A proline on a loop near the end of the target chain, flanked by an isoleucine and a leucine, is the landmark of this binding site. The target is a barstar (barnase inhibitor) domain-containing protein from Vibrio, and the binder is a nanobody. The structures and the effect of every edit are computed, not measured.

Target sequence: MKAPTLDSIEFNFNDYAFGLDRYVMGIWELQMLRFHVLDEQLDSSLVDEINRINQSLGVTVISIDLVELTDLYAESEELNEAIEHSEHSKWLWLHGVDALKDTHFAGWLRSLLTVRTVENVRVVFVAHSQKDLHAVFHDIKAPFFKSTIPLDVDFDT

Starting nanobody: EVQLVESGGGLVQPGGSLTLSCAASGSTSNIVLMAWYRQAPGKKRELVAEISIFGGSLYMDSVKGRFTISRDNAKNSVYLQMNSLRAEDTAVYYCAALEWGEDDDLTDHWGQGTLVTVSS

Here is the predicted structure of the unmutated complex.
């Protein structure tokens, strides 16, 4: 699958007004790569339905807790295998974003996600607290500043 | 070439309400996120609320339940409804818009800000 360039993307937001199925398909069709969300905004029925829709599209769903990764900080084999080179499309739930306060680790992960062809990977960063979410994604000096958008959670599932 | 114009700031009593508006103009077709930030004197600029083209939104804890962000994609505008205002909400409020720039990066655009003063 060929990723579109930014110059070739035309967004029609109204096409995605019809519910969660259309929203998840839109994330893939518009190649929106990375999202952030608070854990408290996700309930299990919403997560289950997102996972079901992805699986019906042939997408493998993976959950990783960043604070429980290997002894190696910036060179996690688990993340490299999830991201690096797969023809299978993957949806990653990345929890434990407190680990990304380590700017060396965050910078490495940002680089991994941006310097490789990852058209087949979508990432949702799940933060446990507003403070952590702001430190990792909304601080102008943070490596992931300007790299993610909020995941929409307002669906009647 | 994106331009953002904020409006709706002013003086209001505690417990009152205001609606801030931000209109985006120029080359707006790639805007994927709009947000409100605020900065009180001597404080760091902080996110207040953000909303994506898909409707995903996020609020800072101190404004949850009092502020509502909304977006009109046809007008390329974002609104911040502020209810139950408190003295600590006093700040210059900035509109921000993020669009696709180079591969994988978002380019930010900022308005000049609108002052909200909550005082009796």
């Amino acid at each position: 699958m060929k990723a579109p360039t930014l110059d070739s993307i035309e967004f029609n937001f109204n096409d995605y007004a019809f519910g969660l199925d259309r929203y998840v398909m839109g994330i893939w069709e518009l190649q929106m790569l990375r999202f952030h969300v608070l854990d408290e905004q996700l309930d299990s029925s919403l997560v289950d339905e997102i996972n079901r829709i992805n699986q019906s599209l042939g997408v493998t769903v993976i959950s990783i807790d960043l604070v429980e990764l290997t002894d190696l900080y910036a060179e996690s084999e688990e993340l490299n295998e999830a991201i690096e080179h797969s023809e299978h499309s993957k949806w990653l739930w990345l929890h434990g974003v407190d680990a990304l306060k380590d700017t060396h680790f965050a910078g490495w992960l940002r680089s991994l996600l941006t310097v490789r062809t990852v058209e087949n990977v979508r990432v949702v960063f799940v933060a446990h607290s507003q403070k952590d979410l702001h430190a990792v994604f909304h601080d102008i000096k943070a490596p992931f500043f300007k790299s993610t958008i909020p995941l929409d959670v307002d669906f009647d599932t | 070439e994106v331009q953002l114009v904020e409006s709706g700031g002013g003086l209001v009593q505690p417990g009152g309400s205001l609606t801030l508006s931000c209109a985006a103009s120029g080359s707006t077709s790639n805007i994927v996120l709009m947000a409100w930030y605020r900065q009180a004197p001597g404080k760091k600029r902080e996110l207040v609320a953000e909303i994506s083209i898909f409707g995903g939104s996020l609020y800072m804890d101190s404004v949850k339940g009092r502020f509502t962000i909304s977006r009109d994609n046809a007008k390329n505008s974002v609104y911040l409804q502020m209810n139950s205002l408190r003295a600590e909400d006093t700040a210059v409020y900035y509109c921000a818009a993020l669009e696709w720039g180079e591969d994988d990066d978002l380019t930010d655009h900022w308005g000049q800000g609108t002052l909200v003063t909550v005082s009796s």

Numbering is sequential along each chain, not by an antibody scheme. At the start, the binder's Leu33, Glu50 and Ser52 surround that proline, Pro150. The binder's CDR2 loop sets Phe54 against a hydrophobic patch, while CDR3 reaches the target's Arg34 and Lys146. Each trial edits the current lead, the best design up to that point.

Problem: What happens when the starting binder takes two edits, leucine 33 to serine in CDR1 and aspartate 104 to glycine in CDR3?

Solution: The pair is computed to be strongly favorable and becomes the current lead. Leu33 touches the target's Ile149 and Pro150, whereas Ser33 touches only Pro150. Gly104 keeps the backbone hydrogen bond to the target's Arg34 but leaves Thr114. The pose shifts, bringing the binder's Ser52 and Phe54 to the target's Asp152. Smaller side chains may permit this resettling, though neither edit can be credited alone.

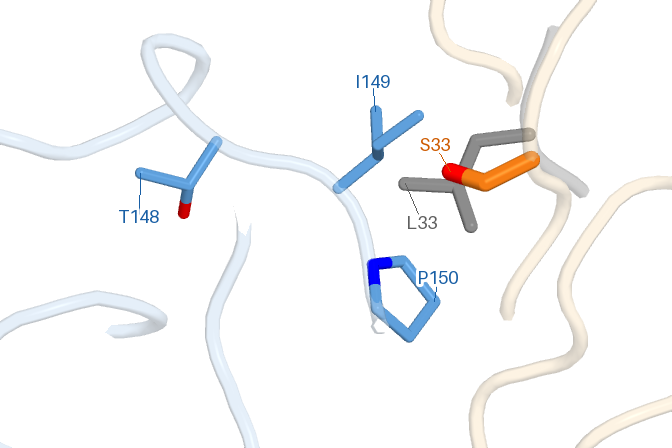
Leucine 33 to serine, with the old side chain gray, the new one orange, and the target's Thr148, Ile149 and Pro150 blue. Dashes in these pictures mark polar contacts in a single prediction; a bond that most other predictions lack is treated as absent in the text.

Problem: How does glycine 55 to alanine, in CDR2, fare?

Solution: It is computed to be unfavorable and is dropped. Either residue only grazes the target's Asp152, and the binder's Tyr37 gains contact with the target's Phe145, so the contacts do not explain the result.

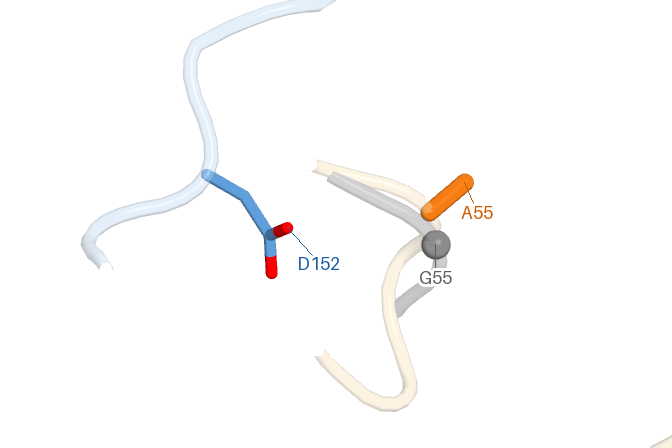
Glycine 55 to alanine, beside the target's Asp152.

Problem: What follows from leucine 58 to serine in CDR2, together with glutamate 102 to asparagine in CDR3?

Solution: This trial is computed to be strongly unfavorable. Leu58 rests against the target's Leu38 and Leu133, while serine merely brushes Gln41. Position 102 gives up only a faint contact with the start of the target chain. Lost hydrophobic packing is the likelier cause, but the edits are not tested separately.

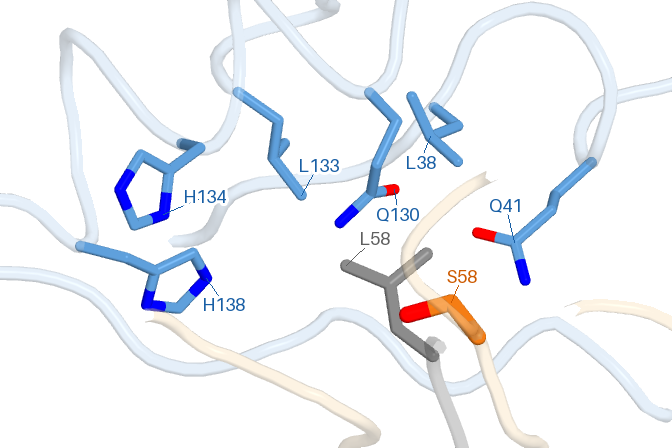
Leucine 58 to serine, with target residues including Leu38, Gln41 and Leu133.

Problem: What is the effect of serine 29 to aspartate in CDR1 with leucine 98 to glutamine in CDR3?

Solution: The computed effect is strongly unfavorable. In the current lead, Ser29 hydrogen-bonds to the target's Asp7, and Leu98 lies against its Lys146. The variant cannot be placed reliably, so charge repulsion near Asp7 and lost nonpolar contact are only possible explanations.

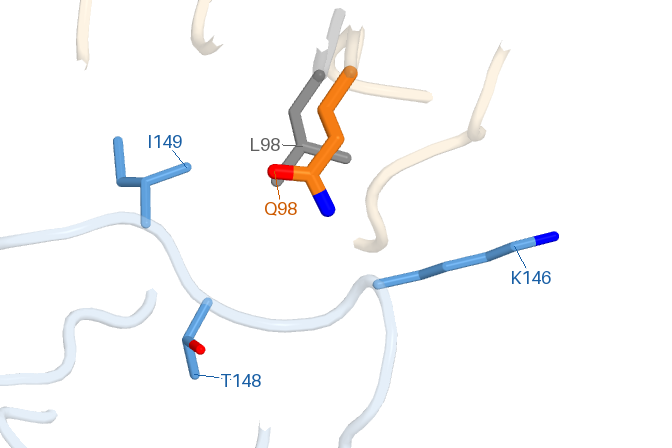
Leucine 98 to glutamine, near the target's Lys146, Thr148 and Ile149.

Problem: How does the design respond to tyrosine 59 to arginine in CDR2?

Solution: The edit is computed to be about neutral, and the current lead stands. The hydrogen bond to the target's Gln130 uses the binder's backbone and survives the swap. The binder's Asp61 gains a bond to Gln130, while some packing against the target's His36 and Phe18 disappears.

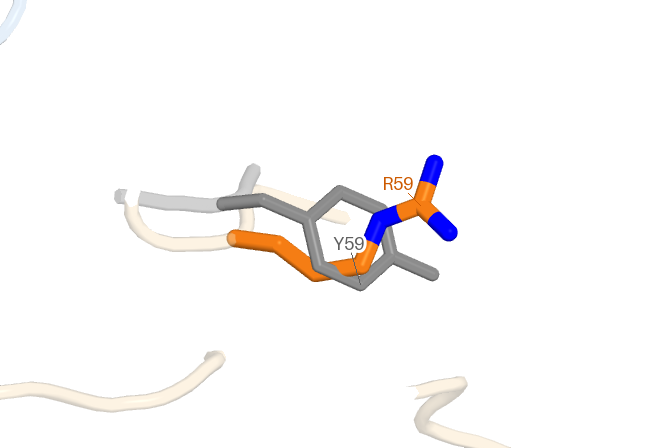
Tyrosine 59 to arginine, with no target residue close enough to draw.

Problem: How does it respond to tyrosine 59 to asparagine?

Solution: Asparagine is computed to be favorable and is carried forward. The backbone bond to the target's Gln130 again persists. The binder's Leu47 and Asp61 gain backbone hydrogen bonds to the target's His134 and Gln130 respectively, and its Val32 meets the target's Met32, although CDR2 loses some packing. Since position 59 keeps the same contact throughout, the benefit is probably indirect.

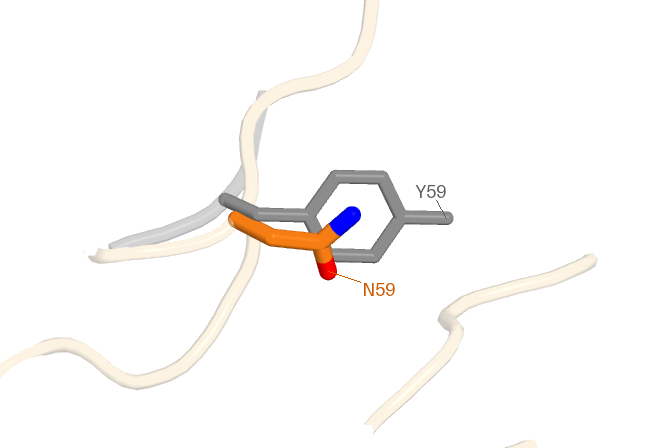
Tyrosine 59 to asparagine, with no target residue near enough to appear.

Problem: What does glycine 56 to isoleucine do in CDR2?

Solution: It is computed to be strongly unfavorable. Gly56 lightly touches the target's Asp152, and with isoleucine no dependable model of the complex emerges. A branched side chain may lack room, or may resist a backbone turn that glycine adopts easily.

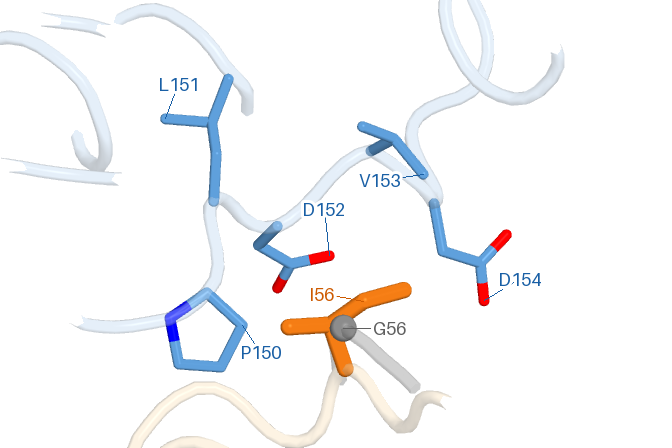
Glycine 56 to isoleucine, alongside the target's Pro150 through Asp154.

Problem: What comes of pairing valine 32 to isoleucine in CDR1 with leucine 98 to arginine in CDR3?

Solution: Together they are computed to be strongly unfavorable. Beforehand, Val32 contacts the target's Met32 and Ile149, and Leu98 its Lys146; afterward, the binder's placement is uncertain. Arginine would bring positive charge near that lysine, a plausible cause that this trial does not isolate.

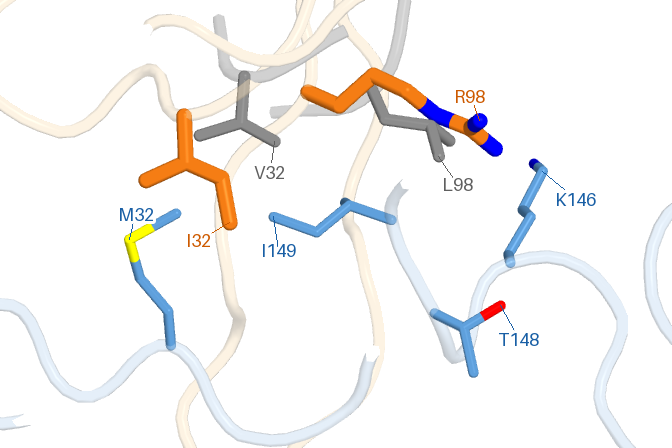
Valine 32 to isoleucine and leucine 98 to arginine, with the target's Met32, Lys146, Thr148 and Ile149.

Problem: How does phenylalanine 54 to isoleucine, in CDR2, fare?

Solution: This edit is computed to be favorable and joins the current lead. Ile54 keeps the target's Phe13 and Tyr23, trades Met32 and Asp152 for Phe35, Ile149 and Leu151, and adds a backbone hydrogen bond to Tyr23. The binder's Ser52 also gains a bond to the backbone of the target's Pro150. A compact, branched side chain seems to suit this hydrophobic patch better than a flat ring.

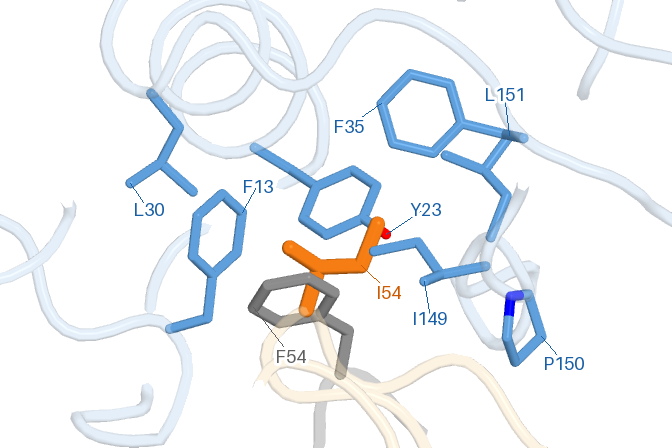
Phenylalanine 54 to isoleucine, among target residues including Phe13, Tyr23, Phe35, Ile149 and Leu151.

Problem: What happens with serine 52 to isoleucine in the same loop?

Solution: The computed outcome is strongly unfavorable. Ser52 nestles against the target's Ile149 and Pro150 and hydrogen-bonds to the proline's backbone, whereas the variant has no trustworthy pose. Isoleucine lacks the hydroxyl for that bond and may also be too bulky.

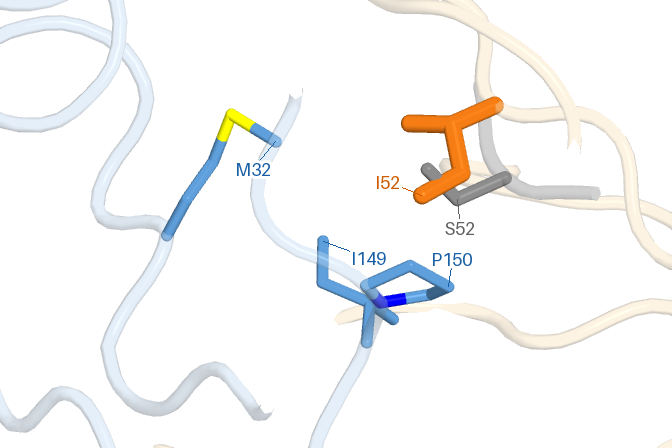
Serine 52 to isoleucine, next to the target's Met32, Ile149 and Pro150.

Problem: What does glycine 55 to alanine do now that the binder carries Ile54 and Asn59?

Solution: Here it is computed to be strongly unfavorable. Position 55 still just skims the target's Asp152, but the pose shifts, and the binder's Ser52 loses its packing with the target's Ile149 and its bond to Pro150. Both alanine trials suggest that the loop relies on glycine's backbone freedom.

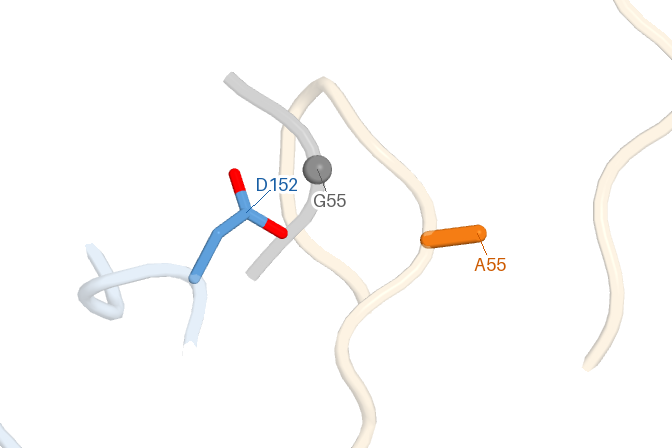
Glycine 55 to alanine, with the target's Asp152.

Problem: How do valine 32 to methionine in CDR1 and glycine 56 to asparagine in CDR2 fare together?

Solution: They are computed to be unfavorable by a wide margin. Position 32 moves from the target's Leu6 to Ile149, and Asn56 presses against Asp152, which glycine only grazes. The binder's Ser52 switches its hydrogen bond from the target's Pro150 to Asp152. A need for glycine at 56 would fit both trials there, though methionine may contribute.

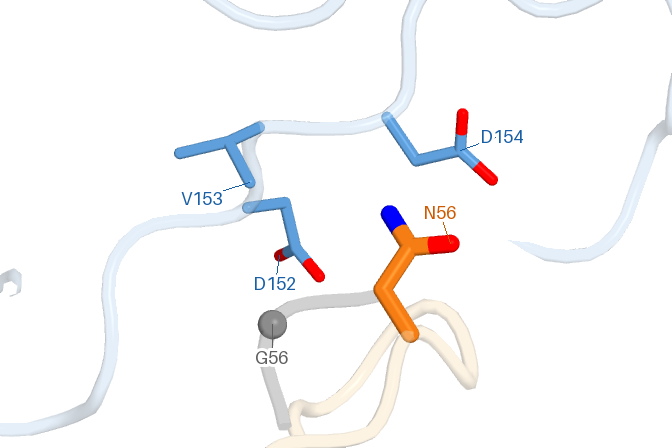
Glycine 56 to asparagine, with the old binder laid onto the new pose, near the target's Asp152, Val153 and Asp154.

Problem: What is the effect of serine 33 to lysine in CDR1?

Solution: Lysine is computed to be strongly unfavorable. It retains serine's contact with the target's Ile149, adds Pro150 and hydrogen-bonds to the backbone of Thr148. However, the binder's Ile54 loses its bond to the target's Tyr23 and its packing with Ile149 and Leu151. The long side chain appears to gain its contacts at the expense of CDR2.

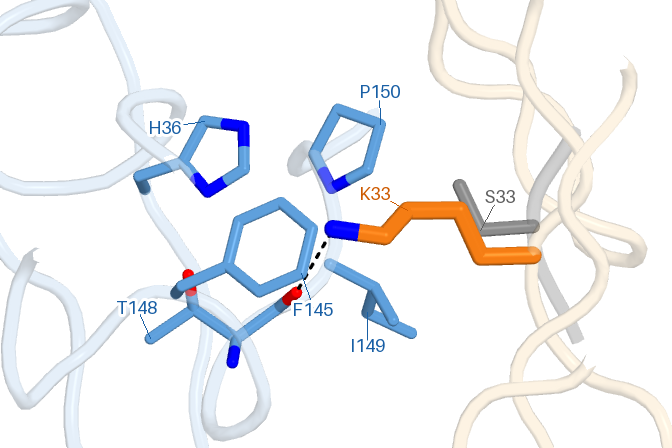
Serine 33 to lysine, with the target's His36, Phe145, Thr148, Ile149 and Pro150.

Problem: What follows from asparagine 30 to aspartate with valine 32 to isoleucine, both in CDR1?

Solution: The pair is computed to make little difference and is not kept. Position 30 stays at the fringe, by the target's Thr5 and Leu6. Ile32 keeps Leu6 and adds the target's Met32 and Ile149, while the binder's Asp108 loses its salt bridge to the target's Lys146. Isoleucine seems tolerated, which points toward Arg98 as the trouble in the earlier pairing.

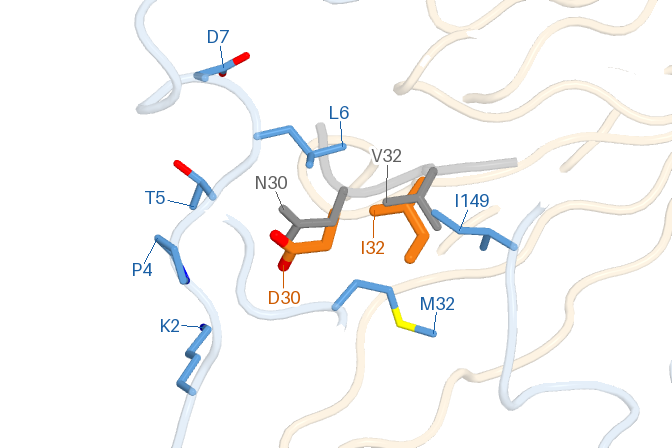
Asparagine 30 to aspartate and valine 32 to isoleucine, with target residues including Thr5, Leu6, Met32 and Ile149.

Problem: How does the design respond to aspartate 108 to tyrosine in CDR3?

Solution: The swap is computed to be unfavorable. Tyrosine lies against the target's Phe145 and Lys146 but cannot replace aspartate's salt bridge to the lysine. The binder's Gly104 and Leu106 also lose their backbone bonds to the target's Arg34 and Lys146, suggesting that the ring unsettles the wider loop.

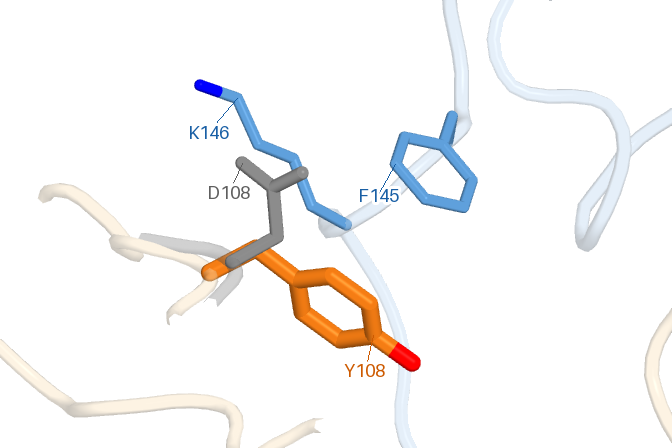
Aspartate 108 to tyrosine, beside the target's Phe145 and Lys146.

Problem: What does serine 29 to valine do in CDR1?

Solution: Its computed effect is roughly neutral, so serine stays. In the current lead, Ser29 hardly reaches the target's Leu6 and Asp7, while valine settles against Thr5. Extra contact at this edge apparently counts for little.

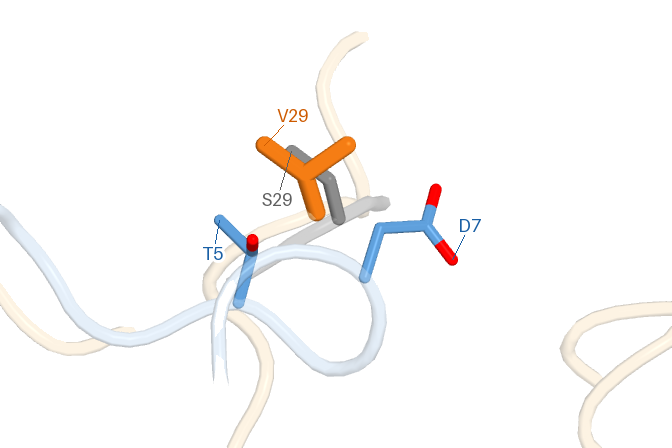
Serine 29 to valine, near the target's Thr5 and Asp7.

The best design overall carries leucine 33 to serine, phenylalanine 54 to isoleucine, tyrosine 59 to asparagine and aspartate 104 to glycine. It is computed to be far more favorable than the start, with a confidently predicted interface.

Final sequence: EVQLVESGGGLVQPGGSLTLSCAASGSTSNIVSMAWYRQAPGKKRELVAEISIIGGSLNMDSVKGRFTISRDNAKNSVYLQMNSLRAEDTAVYYCAALEWGEDGDLTDHWGQGTLVTVSS

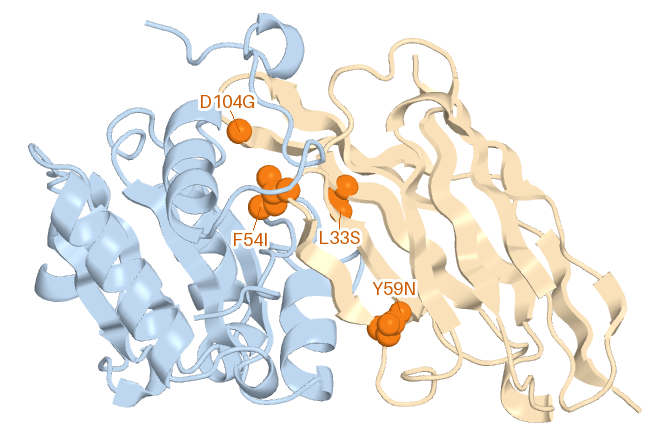
The whole final complex, with the target pale blue, the binder pale orange, and side chains that differ from the start as orange spheres.

Against this target, the predictions favor an interface built on the binder's CDR2. Branched, hydrophobic Ile54 fits the target's patch around Phe13, Tyr23 and Phe35, and small, polar Ser52 bonds to the backbone of its Pro150. The binder's Glu50 hydrogen-bonds to the target's His36 and His138, while nonpolar Leu58 covers the target's Leu38 and Leu133. Asparagine is the preferred residue tried at binder position 59. In CDR3, the favored arrangement has acidic Asp108 and the Leu106 backbone holding the target's Lys146, with the Gly104 backbone reaching its Arg34.

The predictions also favor keeping binder position 33 small and positions 55 and 56 as glycine. They weigh against bulk at 52 and tyrosine at 108 and, on the evidence of paired edits only, against polar or charged replacements for Leu58 and Leu98.